# Reading an antibody interface on a protein-tyrosine-phosphatase

The antibody Fv studied here covers a patch of loops and neighbouring helix on a protein-tyrosine-phosphatase from Eubacteriales. This surface mixes hydrophobic side chains, charged groups and exposed backbone. All structures and outcomes below come from computer prediction, and none has been measured.

Target sequence: MKESNSLTDSIKIIFVCTGNTCRSCMAEGLMKEALKDLQNSRRIITVSRGINAFDGEPASGHSIKALKNLCNIDISSHKAKMLSNMDAEQADLILTMTRQHRDIIKRLWPQKKTQIFTLKEYVYPDLNPDGSVADISDPYGMPYGVYEACAKELQECIKLLLNKLSFF

Starting design: VH: QVQLVQSGAEVKKPGSSVKVSCKASGYTFTDYGMSWVRQAPGQGLEWMGRINPGAGVTNYAQKFQGRVTITADKSTSTAYMELSSLRSEDTAVYYCARIERFEDSFGSFLYWGQGTTVTVSS VL: QSVLTQPPSASGTPGQRVTISCSGSSSKFEFLGINWYQQLPGTAPKLLIYDNNKRSRGVPDRFSGSKSGTSASLAISGLQSEDEADYYCAAPLIFSSDYVFGGGIKLTVL

Predicted complex (target, then binder):
């Protein structure tokens, strides 16, 4: 029987992209849905943010459609939000869509460097963290199929993330 | 085809206010933010603020905070900028511009209105 | 205060390559996507370059953008008389809702 101090054992994870209307909100939706299926004594709190978000902006139509089609997840209530100083200070793990996002956040919050990664470098241990393979490409302006492929890539990353977190 | 059509020129007295309209067509109005930019005679471009027409959320440049009000009417696909307590230095051409929406590359203005000349003189 | 600084003027002759500069006042400009606008007399600005080096639709490839550190450049090769205009660099600020224009530079084609 696990000893649980759920208030002291909680983990706050923030997914970050630029506008918080495509990649990071899809990652949040995928993570929240996947957590529903797990019995875990550690509480995982998941949010998403943008480094240049237009606060209150809904998720893009293609992002909403992609998650509904792929896994019947509804993110239509999502509202974009800028990454704040309070968010960065309170996060246990900041997982960015690209190296550019990661490097900007590391520079602005250097005391958090060991908690800031691209999502892909965090979940793929043999991946080159400084190569373009560490980026999840921006689907904006592309046909729906590109959003669906992005959503599938994120879904695989979330599966690996949950496996990694369960070993803690 | 995306178009932004602004209201006509205005002549105003100091201390009054002006409200400039920007009617959008050729796209879904609530899908894109709208910025307002002004240019005094012989001067550079100056960003005033923006609105998300879908959410109604606004942001203003510090210089104009308290004097500018940006609104949007979704039913007419029209954005508005109102500037109060007008001074002679508010004489300028006022532009609306659609904020292009690229997640890793946004904040550029591809489509602009034709401009509205506002003259403030006593 | 975040400021983009441009020289007030530049000149060139037809066929020449001209470089127009833009300098950021703080180290955060290292991370910003710089946009470039062309403004012909009496007209609204036209987007030439976005996100440092990406050409807007319909812009000839003789216009190119680059960025190094806190400085950005717009290069115009094969200069033509119709390139005589005002040129503005600009950027959306990260972690802020603000948008900043440079002071503009008047390019004269001699």
């Amino acid at each position: 029987m696990k000893e649980s101090n759920s208030l002291t054992d909680s983990i706050k994870i923030i997914f970050v992209c630029t506008g918080n209307t495509c990649r990071s909100c899809m990652a949040e939706g995928l993570m929240k849905e996947a957590l529903k299926d797990l019995q875990n004594s550690r509480r995982i709190i998941t949010v998403s943010r943008g480094i240049n978000a237009f606060d209150g902006e809904p998720a893009s139509g293609h992002s909403i459609k992609a998650l509904k089609n792929l896994c019947n997840i509804d993110i239509s209530s999502h509202k974009a939000k800028m990454l704040s100083n309070m968010d960065a200070e309170q996060a246990d793990l900041i997982l960015t869509m690209t190296r550019q996002h990661r490097d900007i956040i590391k520079r602005l919050w250097p005391q958090k460097k060991t908690q800031i990664f691209t999502l892909k470098e965090y979940v793929y241990p043999d991946l080159n963290p400084d190569g373009s393979v560490a980026d999840i490409s921006d689907p904006y302006g592309m046909p729906y199929g590109v959003y669906e492929a992005c959503a599938k890539e994120l879904q695989e990353c979330i599966k690996l993330l949950l496996n990694k977190l369960s070993f803690f | 085809q995306v178009q932004l059509v602004q209201s006509g020129a205005e002549v105003k007295k100091p201390g009054s206010s002006v409200k400039v309209s920007c009617k959008a067509s050729g796209y879904t109005f609530t899908d894109y933010g709208m910025s307002w930019v002004r240019q005094a005679p012989g001067q550079g471009l100056e960003w005033m603020g923006r609105i998300n027409p879908g959410a109604g959320v606004t942001n203003y440049a510090q210089k104009f905070q308290g004097r500018v009000t940006i609104t949007a009417d979704k039913s007419t696909s029209t954005a508005y900028m109102e500037l109060s307590s007008l001074r002679s230095e508010d004489t300028a051409v006022y532009y609306c511009a659609r904020i292009e929406r690229f997640e890793d590359s946004f904040g550029s203005f591809l489509y602009w209105g034709q401009g509205t000349t506002v003259t403030v003189s006593s | 205060q975040s400021v983009l600084t441009q020289p007030p003027s530049a000149s060139g002759t037809p066929g020449q390559r001209v470089t127009i500069s833009c300098s950021g006042s703080s180290s955060k400009f290292e991370f910003l996507g710089i946009n470039w606008y062309q403004q012909l007399p009496g007209t609204a600005p036209k987007l030439l370059i976005y996100d440092n080096n990406k050409r807007s639709r319909g812009v000839p490839d003789r216009f190119s953008g680059s960025k190094s550190g806190t400085s950005a450049s717009l290069a115009i090769s094969g200069l033509q008389s119709e390139d005589e205009a005002d040129y503005y660099c600009a950027a959306p600020l990260i972690f802020s809702s603000d948008y900043v224009f440079g002071g503009g530079i008047k390019l004269t084609v001699l």

HC and LC mark the binder's heavy and light chains, each numbered sequentially rather than by an antibody scheme.

## Design 1: LC Phe95→Trp

With LC Phe95→Trp, the predicted hold on the target is far looser. In CDR-L3, the phenylalanine lies among target Ile51, Leu83, Ile104, Leu108 and Trp109, and its backbone hydrogen-bonds to that of Ile51. The tryptophan variant cannot be placed reliably, perhaps because the larger ring overfills this hydrophobic pocket.

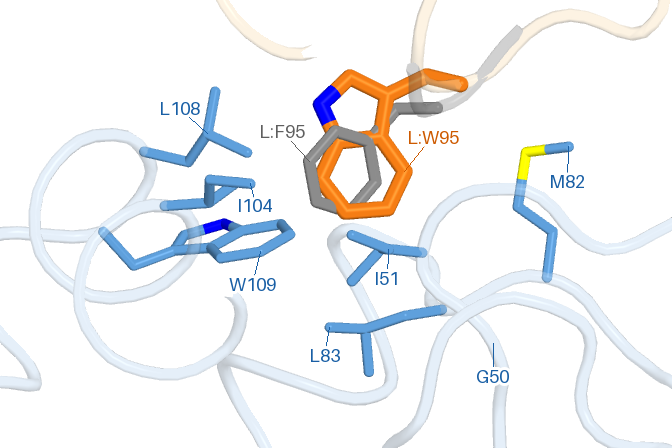
LC Phe95→Trp, with the old side chain gray, the new one orange and target residues, including Ile51, Leu83 and Trp109, blue. The close-ups each come from a single predicted structure, whose polar contacts are dashed; some don't hold up in repeat predictions, and the text doesn't count them.

## Design 2: HC Tyr32→His

HC Tyr32→His is a predicted gain for binding. Neither side chain at this CDR-H1 position makes lasting contact with the target. Elsewhere, HC Glu103 loses its links to target Thr18, Cys22 and Arg23, so the contacts do not explain the gain. The histidine is carried forward.

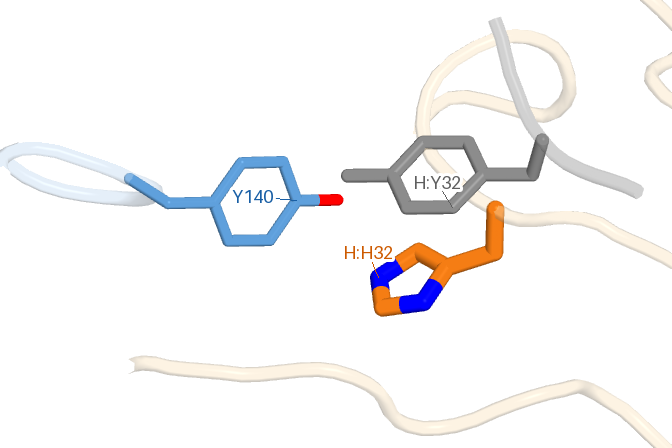
HC Tyr32→His with target Tyr140.

## Design 3: HC Val57→Lys

The HC Val57→Lys form is predicted to perform far worse than the best design so far. This CDR-H2 valine rests against target Gly56 and Glu57. Lysine could in principle pair with the glutamate, yet no dependable complex emerges. A compact side chain may simply fit better.

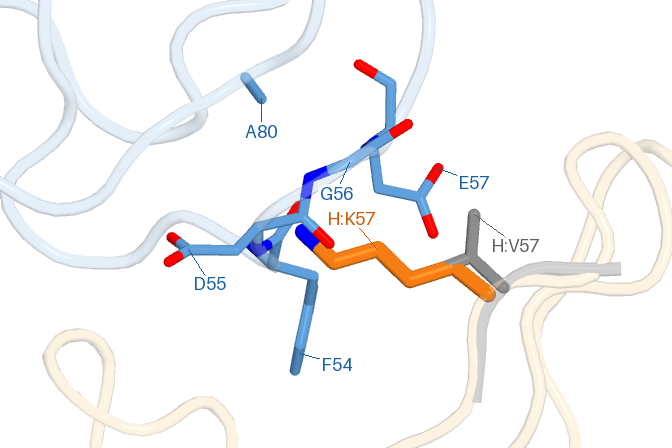
HC Val57→Lys, laid onto the earlier design's pose, with target Asp55, Gly56 and Glu57.

## Design 4: HC Arg50→Met, Asn52→Arg, Phe102→Trp; LC Ser96→Tyr

When these four swaps come together, modelled binding suffers severely. Beforehand, HC Arg50 lies against target Phe54 and forms a salt bridge with target Glu57, to which HC Asn52 hydrogen-bonds. HC Phe102 and LC Ser96 make little or no contact. The variant's position is uncertain. Losing the partners of Glu57 is a plausible cause, but no swap is isolated.

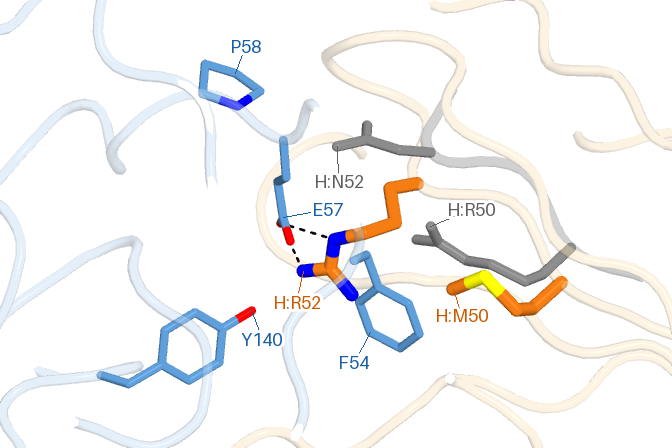
HC Asn52→Arg and Arg50→Met with target Phe54 and Glu57.

## Design 5: LC Phe31→Leu, Leu93→Val, Phe95→Tyr, Ser97→Asn

These swaps loosen the computed hold. LC Tyr95 still meets target Leu108 and Trp109 but lets go of Ile51 and Leu83. LC Val93 lacks the earlier backbone hydrogen bond to target Asn52, LC Leu31 loses target Leu108, and LC Asn97 loses target Phe54. A hydroxyl may suit the hydrophobic pocket poorly, though any of the swaps could contribute.

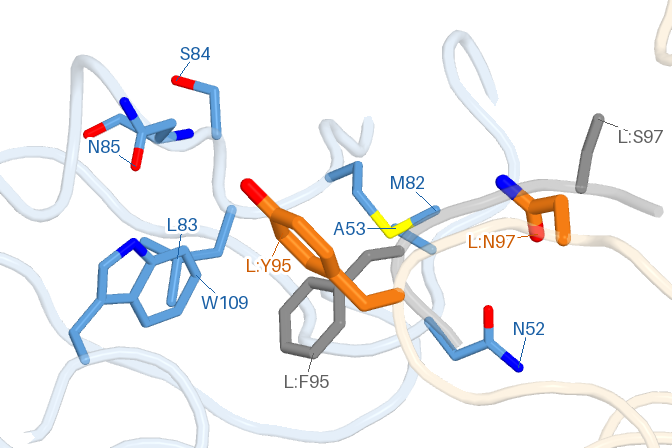
LC Phe95→Tyr and Ser97→Asn with target Asn52, Met82, Leu83 and Trp109.

## Design 6: HC Arg50→Gly, Glu103→Asp, Asp104→Glu, Phe106→Leu

This combination is a predicted loss for binding. HC Gly50 has no side chain to reach target Phe54 or Glu57. In CDR-H3, HC Glu104 keeps the salt bridge to target Arg23 but drops aspartate's hydrogen bonds to Thr18 and Asp138. HC Leu106 retains target Asn52 while losing Thr18 and Ile51, and HC position 103 only grazes target Asp138 either way. The loss cannot be assigned to one swap.

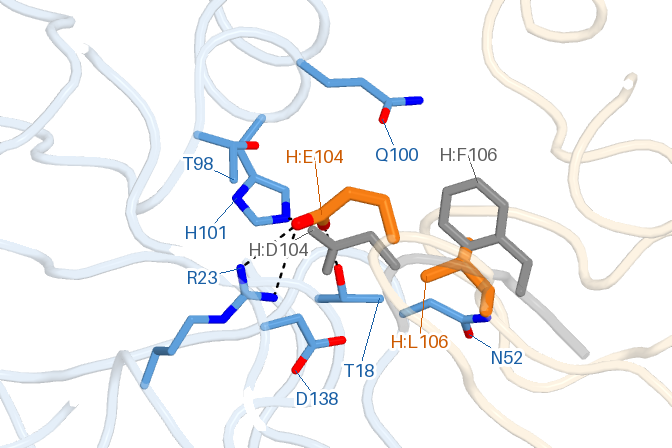
HC Asp104→Glu and Phe106→Leu with target Thr18, Arg23, Asn52 and Asp138.

## Design 7: LC Phe31→Val

The LC Phe31→Val form is expected to perform about on a par with the best design so far. This CDR-L1 phenylalanine leans on the target helix at Ile104, Arg107 and Leu108. Valine gives up only Leu108, suggesting that a small hydrophobic group suffices. The swap is not kept.

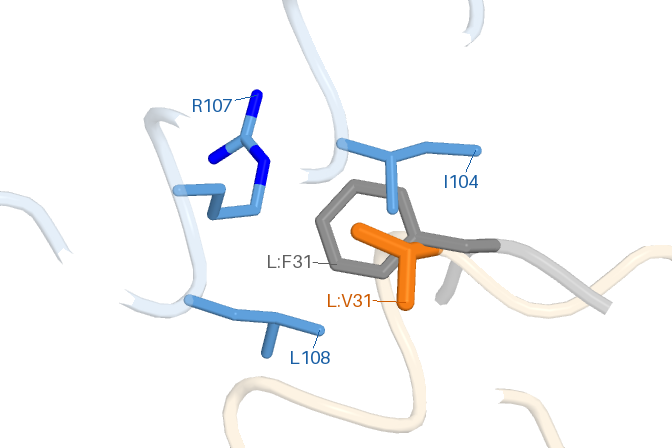
LC Phe31→Val with target Ile104, Arg107 and Leu108.

## Design 8: HC Arg50→Leu

With HC Arg50→Leu, predicted binding suffers. Leucine still touches target Phe54 but cannot form a salt bridge with Glu57. HC Arg101 now engages both residues, while HC Asp104 loses its hydrogen bond to target Thr18. The rearrangement apparently fails to make up for the missing arginine.

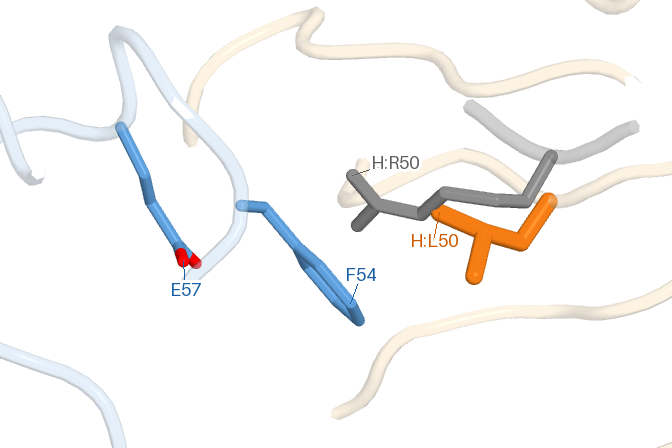
HC Arg50→Leu with target Phe54 and Glu57.

## Design 9: HC Asn52→Tyr

HC Asn52→Tyr makes the modelled hold looser. The small amide hydrogen-bonds to target Glu57, whereas tyrosine finds no stable partner, possibly because of its bulk. HC Arg101 again picks up target Phe54 and Glu57, and HC Phe102 reaches target Tyr140, seemingly without compensating.

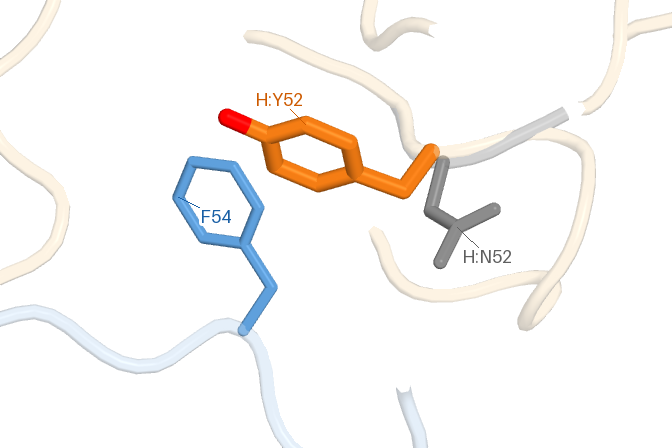
HC Asn52→Tyr with target Phe54, the old binder laid onto the new pose.

## Design 10: HC Asn59→Pro, Arg101→Lys; LC Glu30→Gly, Phe95→Met

Together these swaps are a large predicted loss for binding. Before them, LC Phe95 fills its pocket, LC Glu30 pairs with target Arg107, HC Arg101 hydrogen-bonds to the backbone of target Asn52, and HC Asn59 brushes target Phe54. The variant yields no trustworthy arrangement, so which change matters most remains open.

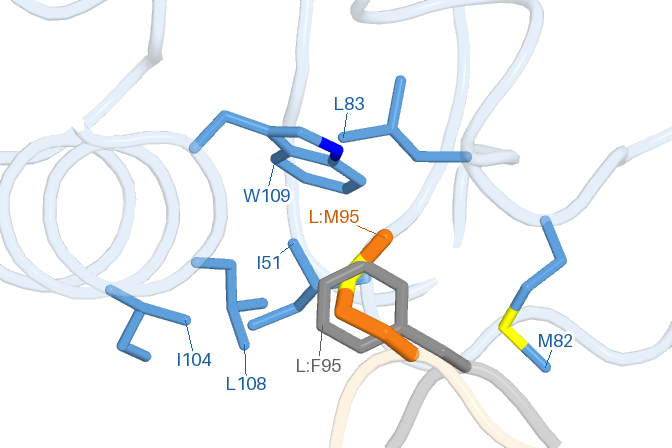
LC Phe95→Met with target Ile51, Leu83, Leu108 and Trp109.

## Design 11: LC Phe31→Leu

The LC Phe31→Leu form roughly matches the best design so far in predicted binding. Leucine keeps target Arg107 and Leu108 but loses Ile104, while HC Asp31 gains a backbone hydrogen bond to target Tyr140. The swap is not kept, but its neutrality suggests that the loss in design 5 involves the other swaps.

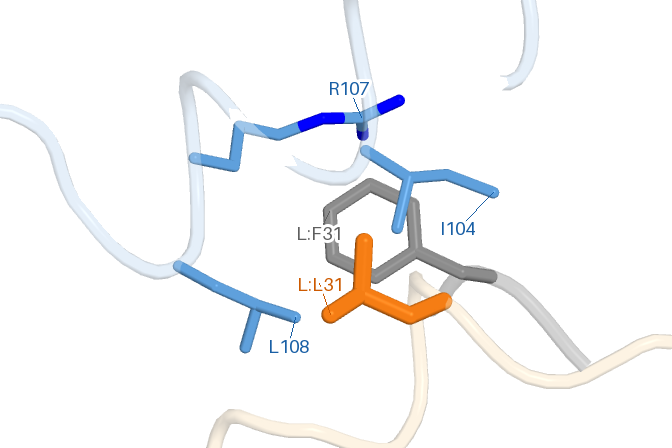
LC Phe31→Leu with target Ile104, Arg107 and Leu108.

## Design 12: HC Val57→Ala; LC Phe95→Ile, Ser96→Ala, Ser97→Asp

Under these swaps, computed binding suffers greatly. They alter the residues facing target Gly56 and Glu57 (HC Val57), the hydrophobic pocket (LC Phe95) and target Phe54 (LC Ser97), along with the lightly engaged LC Ser96. The new contacts cannot be read with confidence. Branched isoleucine may be a poor substitute for a flat ring, but it is not tested alone.

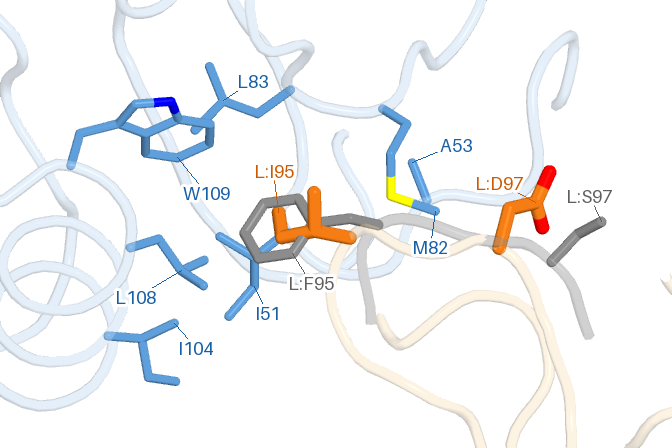
LC Phe95→Ile and Ser97→Asp with target Ile51, Ala53, Leu83 and Trp109.

## Design 13: HC Glu103→Gln

HC Glu103→Gln tightens the predicted hold. Glutamate only skims target Asp138. Glutamine settles against it and target Met142, hydrogen-bonds to the Asp138 backbone, and pairs backbone to backbone with target Tyr140. HC Phe102 also gains target Gly141 and Met142. Removing a negative charge beside an aspartate probably lets CDR-H3 approach more closely. The glutamine is carried forward.

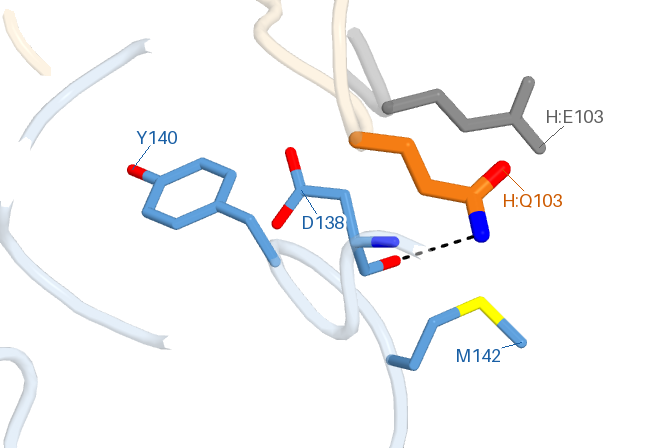
HC Glu103→Gln with target Asp138, Tyr140 and Met142.

## Design 14: LC Ile94→Leu

LC Ile94→Leu is a loss for modelled binding. This CDR-L3 isoleucine spans target Ile51 and Ile104, while leucine reaches only Ile104. LC Leu93 also loses its backbone hydrogen bond to target Asn52. In this setting, moving the side chain's branch point may disturb how the loop sits.

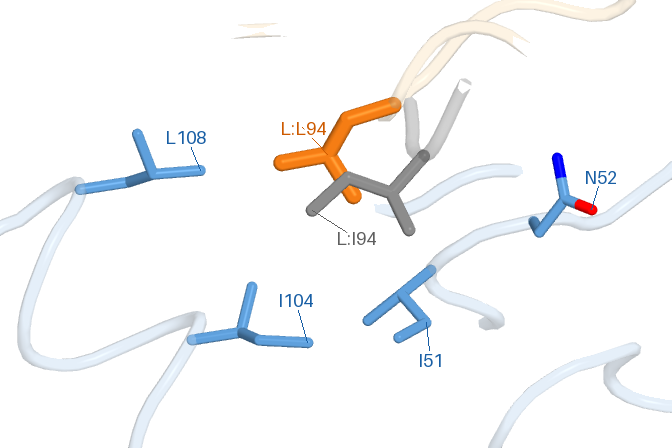
LC Ile94→Leu with target Ile51, Asn52 and Ile104.

## Design 15: HC Gly33→Pro, Phe102→Tyr, Ser108→Ile; LC Ile94→Leu

This form is predicted to perform better than the best design so far, and all four swaps are kept. HC Pro33 lays its ring against target Phe54, where glycine makes no lasting contact. HC Tyr102 gives up target Gly141 and Met142, and HC position 108 remains without a steady partner. CDR-H2 rearranges its contacts, with HC Asn52 gaining target Phe54 and HC Ala55 replacing HC Val57 against target Glu57.

LC Leu94, unfavorable alone, now reaches both target Ile51 and Ile104, so its fit appears to depend on context. No single swap can take the credit.

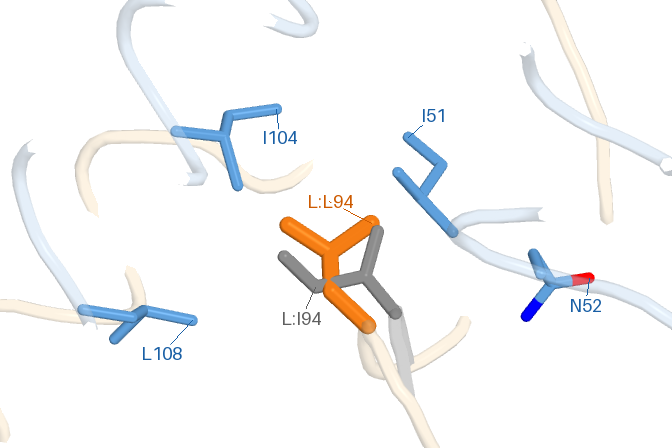
LC Ile94→Leu with target Ile51, Ile104 and Leu108.

## The best design overall

Design 15 ranks highest, with a confidently modelled interface and predicted binding far better than the start. It carries HC Tyr32→His, Gly33→Pro, Phe102→Tyr, Glu103→Gln and Ser108→Ile, plus LC Ile94→Leu.

Final sequence: VH: QVQLVQSGAEVKKPGSSVKVSCKASGYTFTDHPMSWVRQAPGQGLEWMGRINPGAGVTNYAQKFQGRVTITADKSTSTAYMELSSLRSEDTAVYYCARIERYQDSFGIFLYWGQGTTVTVSS VL: QSVLTQPPSASGTPGQRVTISCSGSSSKFEFLGINWYQQLPGTAPKLLIYDNNKRSRGVPDRFSGSKSGTSASLAISGLQSEDEADYYCAAPLLFSSDYVFGGGIKLTVL

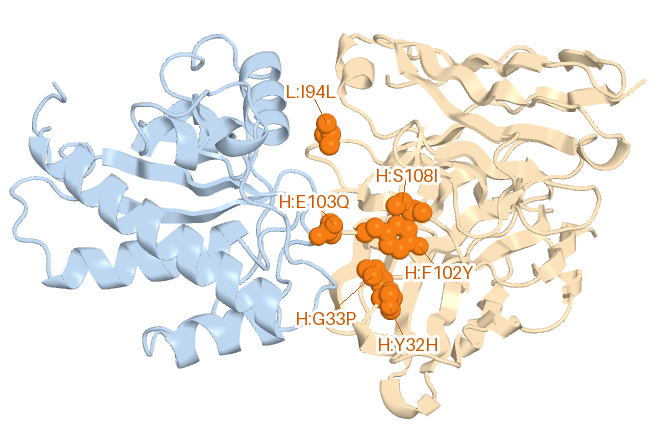
The final complex, with the target pale blue, the binder pale orange and side chains that differ from the start as orange spheres.

## What this target wants

The predictions favor phenylalanine at LC 95, in the pocket lined by target Ile51, Leu83, Ile104, Leu108 and Trp109. Every design replacing it fares worse, although only tryptophan is tested alone. Nearby, they favor an aliphatic LC 94 that spans target Ile51 and Ile104, while LC 31 accepts phenylalanine, leucine or valine.

Around target Phe54 and Glu57, the preferred set is arginine at HC 50, a small hydrogen-bonding amide at HC 52 and compact valine at HC 57. Beside target Asp138, neutral glutamine is favored over glutamate at HC 103. The best design also keeps salt bridges from HC Asp104 to target Arg23 and from LC Glu30 to target Arg107, though neither is tested separately.

The predictions argue against extra bulk at LC 95 or HC 52, lysine at HC 57, and trading HC Arg50 for an uncharged side chain.